# Changing a helical minibinder against a hemerythrin-like protein

The target is a hemerythrin-like domain-containing protein from Lentisphaerota, possibly a single domain of it.

Target sequence: MNSRNHTWIRSGVELVDEQHKEYFRRLDILLGMMEKSELNDYELRRSFDFFRSYAVVHFDTEELLMKISSYPETEGHMRTHEFFSETIERMAEELSVSRDISLVAEELKVFLTGWLEDHIETFDLKLTKFLKERVLANELKDS

Starting binder: QLSELEELDEFEEAIDEVYRRAERRLRKAKREKEEEGDDSLDFMIEFLEWMLRLLVRYGREIKRAKRRARRRRRRQ

Predicted complex (target, then binder):
Amino acid sequence: MNSRNHTWIRSGVELVDEQHKEYFRRLDILLGMMEKSELNDYELRRSFDFFRSYAVVHFDTEELLMKISSYPETEGHMRTHEFFSETIERMAEELSVSRDISLVAEELKVFLTGWLEDHIETFDLKLTKFLKERVLANELKDS
Amino acid sequence: QLSELEELDEFEEAIDEVYRRAERRLRKAKREKEEEGDDSLDFMIEFLEWMLRLLVRYGREIKRAKRRARRRRRRQ
């Protein structure tokens, strides 16, 4: 059930779609561990490591694509990226001093789930639609 | 008003730049891991290596699209 969202981001820009798919895969892993009460400090730190790494690379990808395509909503989109990165780093710092990893894990879950609904399904879909219209990205997705 | 080939060229240039940035980040992460012995960087390294492979595949598809566009233009 949860994994069928892999393909809802069929924007036609494979580069973006594959990165979003990896985001969902890692989010599903985190949620699964929380559901089964199997999440420990080590696995929570690994989740932060993934989402930190994702932020560095994925946002670089989208920001460069926005720049070269003269995407009209670049500034607003970039502000959402800055918000994600700052929030992840704040929570990682909170984890380093927290004695209750369950509170930090719940905060991360709520944030990542909200990011899915508020950013990936809206801002990124607008961007990929714009890119498809300008550069015939549909011809490039069928690999 | 860019032609199809010109638009594909611009997109290819963007993909090349993403590749170069990812490659630089990968090299930096590998150096930091070696200097600090920090296994937490393994995850970033694996992701960046996966990303570079994806960018190579995507670049090949752009080149194929350009070849198809050139053939279409010649037949006109």

Every structure and binding outcome here is a computational prediction, not a measurement.

## E7A, E17R and E61W

This mutant is predicted to weaken binding, so the starting design remains the incumbent. Originally, binder E17 rests against target L64, binder E7 grazes target R134, and binder E61 has no consistent partner. The mutant cannot be placed reliably on the target, so contacts cannot explain the loss.

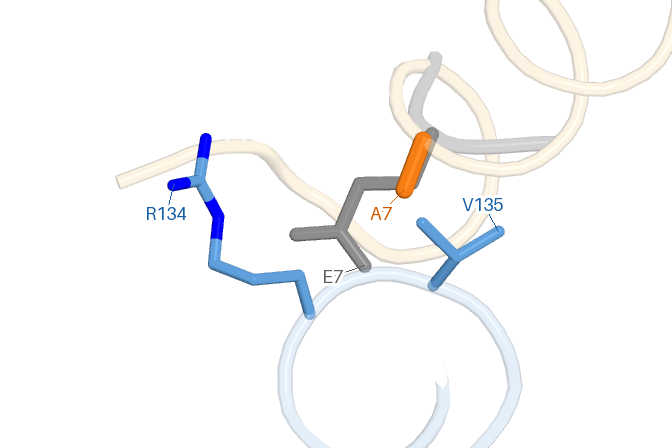
E7A near target R134 and V135, with the old side chain gray, the new one orange and target residues blue. Dashes in these pictures mark polar contacts in a single prediction; the text counts only contacts that most of the models share.

## A14V and F43G

Predicted affinity increases greatly, and this mutant becomes the incumbent. On the first helix, valine at 14 keeps alanine's contact with target I68 and adds L64, plausibly filling a hydrophobic patch better. On the second, binder F43 lies against target R26 and F50, whereas glycine only skims R46 and F50. The binder shifts, perhaps because the ring is gone, but neither change is tested alone.

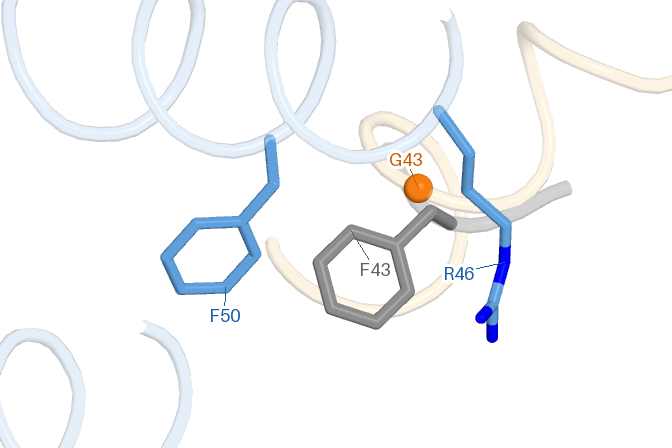
F43G by target R46 and F50, with the old binder overlaid on the new pose.

## E10D, F11A and A22E

The modelled interface deteriorates sharply, and the incumbent stays. Binder F11 nestles among target W8, S11, G12 and L65, while alanine reaches only I68. Binder E22 brings negative charge near target D60, and the shorter D10 loses a faint touch on target I68. Lost aromatic burial and charge repulsion are both plausible causes.

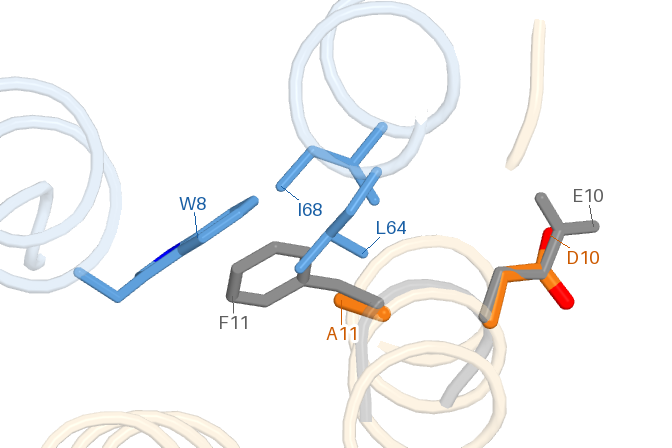
F11A and E10D near target W8, L64 and I68, with the old binder overlaid on the new pose.

## D38R

This single change is expected to enhance affinity and is carried forward. The aspartate in the binder's loop has no stable partner, but arginine forms a salt bridge with target D49. Offering a long, positive side chain to that acid apparently outweighs the nearness of target R52.

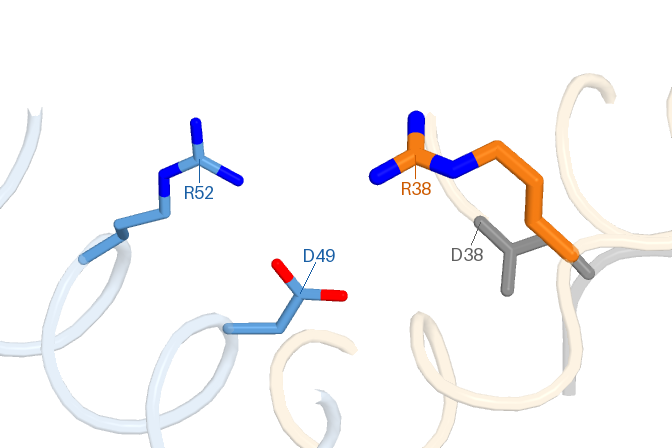
D38R with target D49 and R52.

## E4Q and Y58V

Predicted affinity is about the same, so neither change is kept. Binder Y58 covers target S11, E14 and L15, which valine only brushes, and Q4 sits more loosely than glutamate against target N5. A new salt bridge from binder R57 to target E14 may compensate.

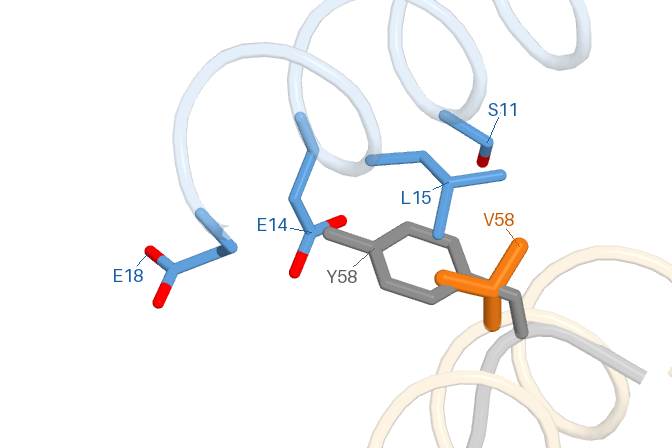
Y58V beside target S11, E14, L15 and E18.

## V18E, D39R and F47W

The predicted effect is negative, and the incumbent holds. Tryptophan at 47 retains phenylalanine's contacts, adding target Q19 and a hydrogen bond to the S53 backbone. Binder E18 hydrogen-bonds to target T61, and residue 39 still meets target Y42. However, binder V14 and E17 lose target I68 and L64, respectively. Burying an acid beside that hydrophobic patch may cost more than the hydrogen bonds return.

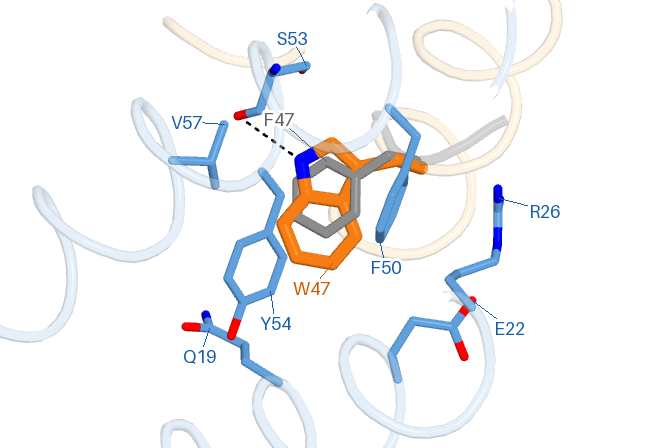
F47W among target Q19, E22, F50, S53, Y54 and V57.

## R25W and L55A

Together these are predicted to weaken binding substantially and are dropped. Tryptophan at 25 touches target V56 just as arginine does, adding bulk without new partners. Alanine at 55 cannot reach target L15 as leucine does, possibly leaving a gap. Either could be responsible.

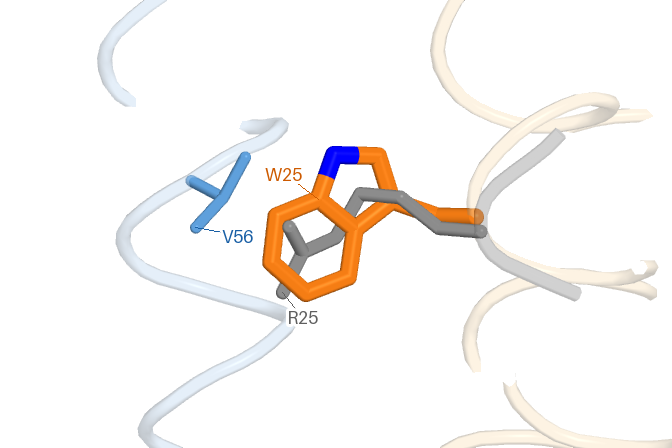
R25W next to target V56.

## L41R

The modelled interface is neither better nor worse, and leucine stays. The backbone hydrogen bond from binder 41 to target D49 fades to a light touch, and binder R38 loses its bridge to the same acid. The contacts don't explain why these losses cost so little.

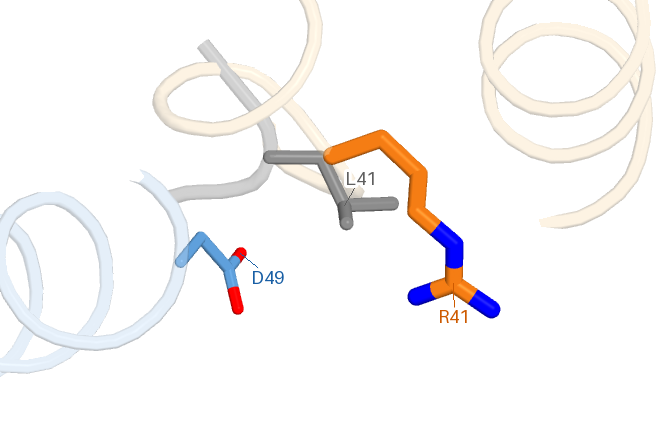
L41R near target D49.

## E7K, E17N and L55I

Predicted affinity decreases steeply, leaving the incumbent in place. Lysine at 7 trades a hydrogen bond with target W8 for one with the I68 backbone, and approaches the like-charged target R134. The shorter N17 nearly loses target L64, and the β-branched I55 loses target L15. Repulsion and looser packing may both contribute.

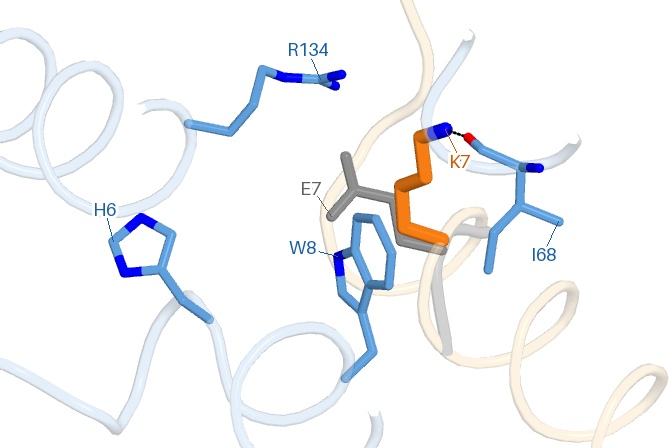
E7K among target H6, W8, I68 and R134.

## V18L and F47I

The modelled interface improves, making this the new incumbent. Valine at 18 only skims the target, while the longer leucine settles against target D60, T61 and L64, a likely source of the gain. Isoleucine at 47 keeps target F50, S53 and Y54 but gives up E22 and V57. Binder L55 also loses target L15, so that contact alone probably doesn't explain the earlier losses.

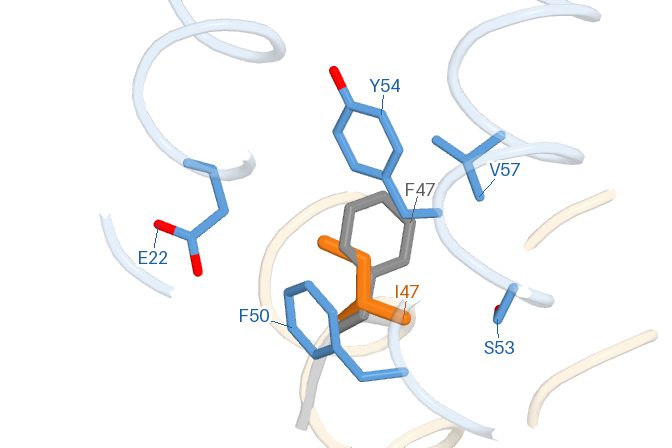
F47I with target E22, F50, S53, Y54 and V57.

## E4D

The predicted effect is neutral, and the change is not adopted. Near the binder's N-terminus, glutamate only grazes target R4 and N5, so little is lost when the shorter aspartate lets go.

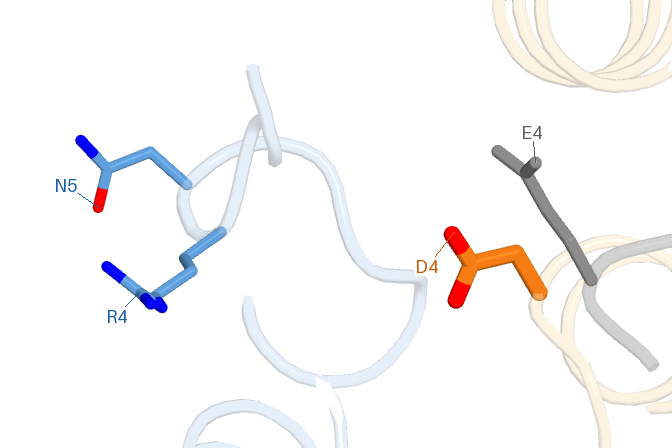
E4D near target R4 and N5.

## E7N

Predicted affinity holds steady, and the incumbent is retained. Asparagine leans on target W8, where glutamate now only brushes R4, H6 and W8. Binder Y58 loses its hydrogen bond to the target L15 backbone. The charge at 7 seems dispensable.

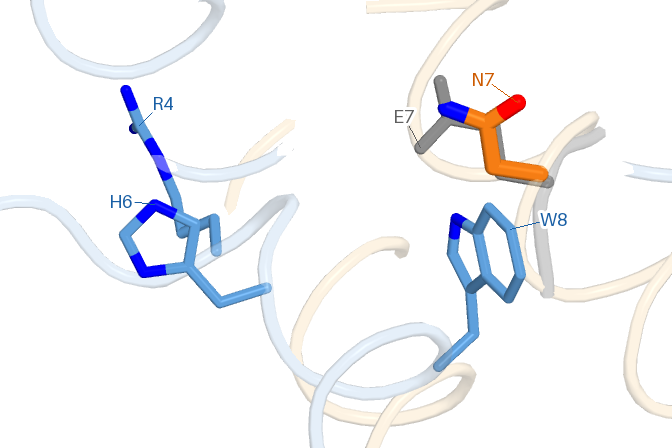
E7N beside target R4, H6 and W8.

## E7N, D39L and R57K

This combination is expected to leave affinity much as it is and is set aside. Binder N7 again meets target W8, and leucine at 39 contacts target Y42 as aspartate does. Lysine at 57 drops arginine's salt bridge with target E18, perhaps offset by binder L55 regaining target L15.

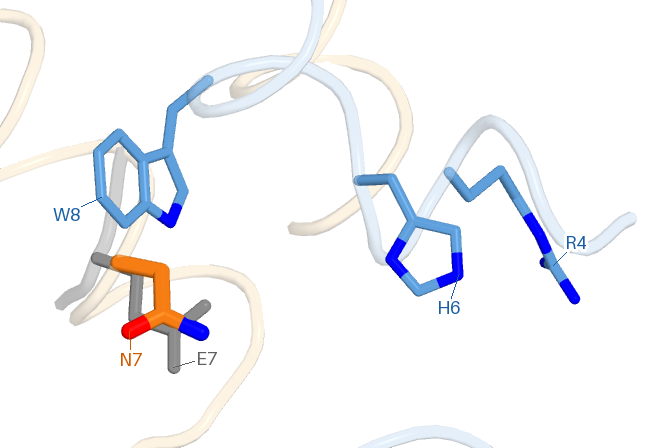
E7N in the triple mutant, with target R4, H6 and W8.

## R25M, D42Y and M44A

This mutant is predicted to strengthen binding and takes over as the incumbent. Methionine at 25 gives up a salt bridge with target D60 but spreads from V56 onto S53 and V57, a largely nonpolar surface suited to a flexible hydrophobe. Alanine at 44 keeps target D49 and vacates S53, which binder L48 now reaches. Binder Y42 loses aspartate's hydrogen bond to target Y42 and salt bridge to R46. Better packing seems to outweigh the polar losses.

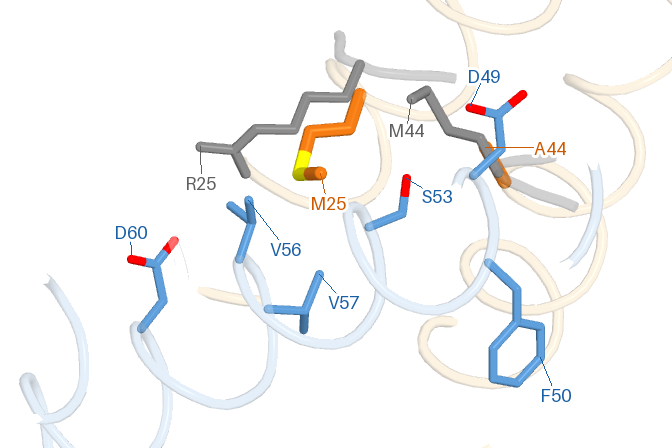
R25M and M44A along target D49, S53, V56, V57 and D60.

## R38K, A44M and E61Y

These changes are expected to reduce affinity, and none is kept. Lysine at 38 fails to hold target D49 despite sharing arginine's charge. Methionine at 44 returns to target S53 and binder L48 loses it, suggesting crowding. Tyrosine at 61 touches target T7 instead of I9.

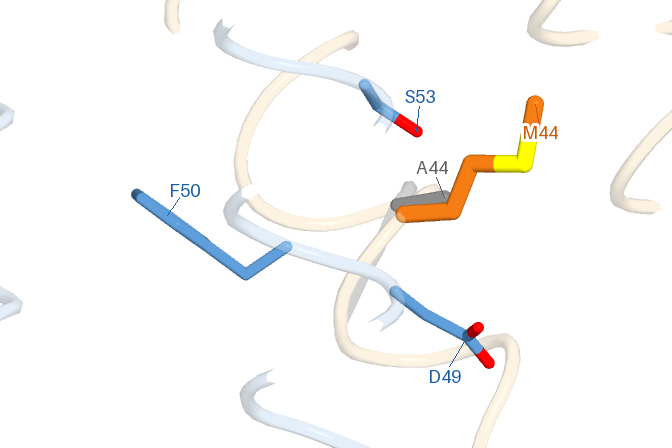
A44M by target D49, F50 and S53.

## L41M, A44E and Y58W

Predicted affinity decreases, so the incumbent stands. Glutamate at 44 hydrogen-bonds to target S53, but binder M25 and L48 both lose that serine, again suggesting that 44 is better kept small. Binder M41 loses the backbone hydrogen bond to target D49. Tryptophan at 58 swaps a hydrogen bond with the target L15 backbone for one with E18.

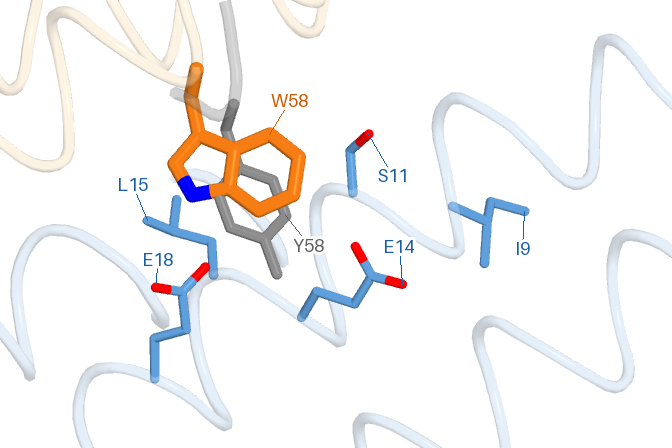
Y58W among target I9, S11, E14, L15 and E18.

## Y42D and Y58A

The modelled interface is essentially as good as before, and the incumbent remains. Binder D42 recovers its polar links to target Y42 and R46, while alanine at 58 abandons target I9 and E14 and only grazes L15. The effects may cancel, or neither tyrosine may matter much.

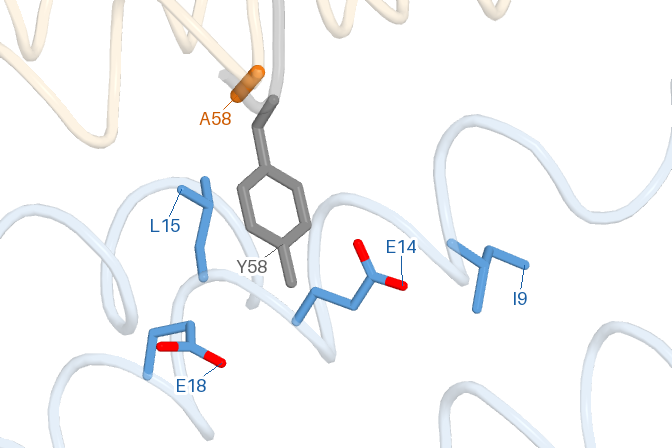
Y58A with target I9, E14, L15 and E18.

## E17D, L48M and R68I

The predicted effect is strongly negative, and the mutant is discarded. The shorter D17 loses target L64, and isoleucine at 68 cannot make arginine's hydrogen bond to target H6. The binder shifts, with residue 48 leaving target S53 for a faint touch on L15. No single cause can be picked out.

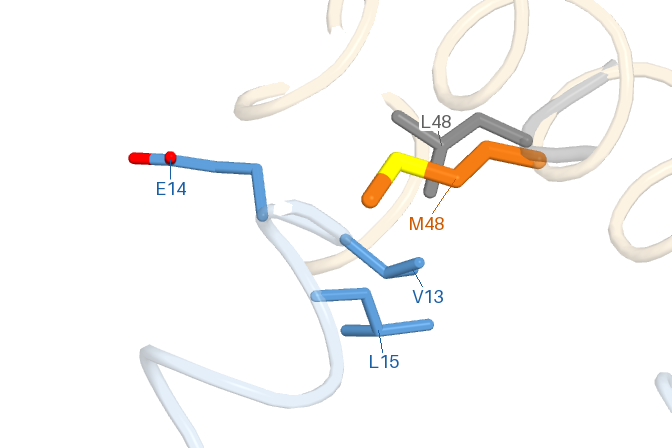
L48M near target V13, E14 and L15, with the old binder overlaid on the new pose.

## L2G and M51P

This pair is expected to reduce affinity drastically and is not kept. Binder M51 spans target Q19, Y54 and V57, whereas proline retains only V57 and the binder moves. Proline also interrupts helical hydrogen bonding, making it the likelier cause, since glycine at 2 removes only glancing contacts with target R134, N138 and D142.

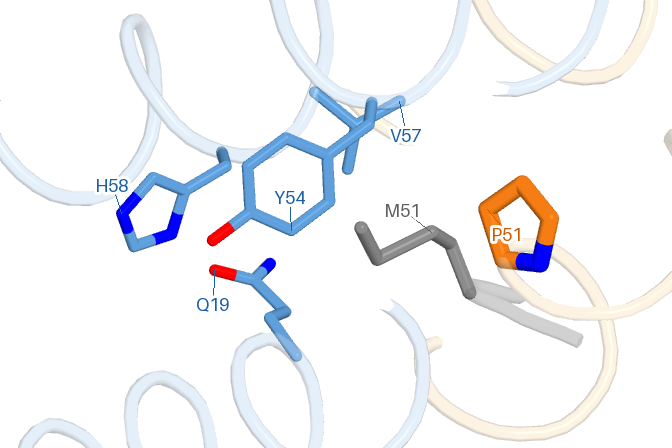
M51P among target Q19, Y54, V57 and H58.

## What the predictions favor

The best design carries A14V, V18L, R25M, D38R, D42Y, F43G, M44A and F47I. It has a confidently modelled interface and is predicted to bind far better than the start.

Final binder: QLSELEELDEFEEVIDELYRRAERMLRKAKREKEEEGRDSLYGAIEILEWMLRLLVRYGREIKRAKRRARRRRRRQ

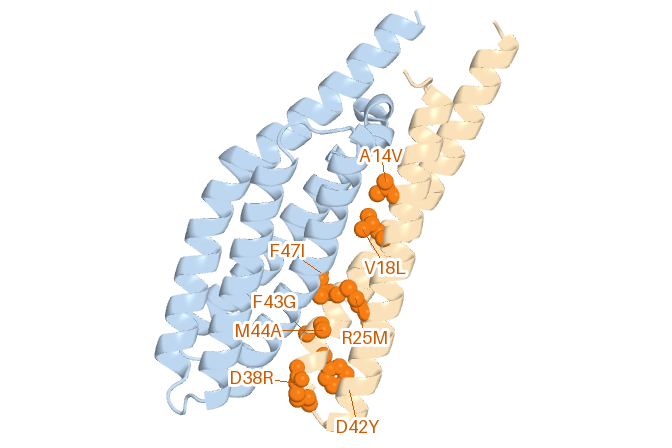
The final complex, with the target pale blue, the binder pale orange and side chains that differ from the start as orange spheres.

The predictions favor a hydrophobic stripe on the first helix: an aromatic at 11 near target L65, valine at 14 against target L64 and I68, leucine at 18 by target T61, and methionine at 25 over target V56 and V57. On the second helix, they favor small residues at 43 and 44, with I47, L48 and M51 covering target F50, S53, Y54 and V57. Most of these preferences are inferred from combined changes. The one gain isolated by a single change is arginine at 38, facing target D49.

Binder positions 4, 39, 42 and 58 look tolerant. Changes to avoid, all seen in mutants predicted to bind less well, include acids at 18 or 22, lysine at 7, replacing E17 or L55, shrinking F11, enlarging A44, and proline in the contact helix.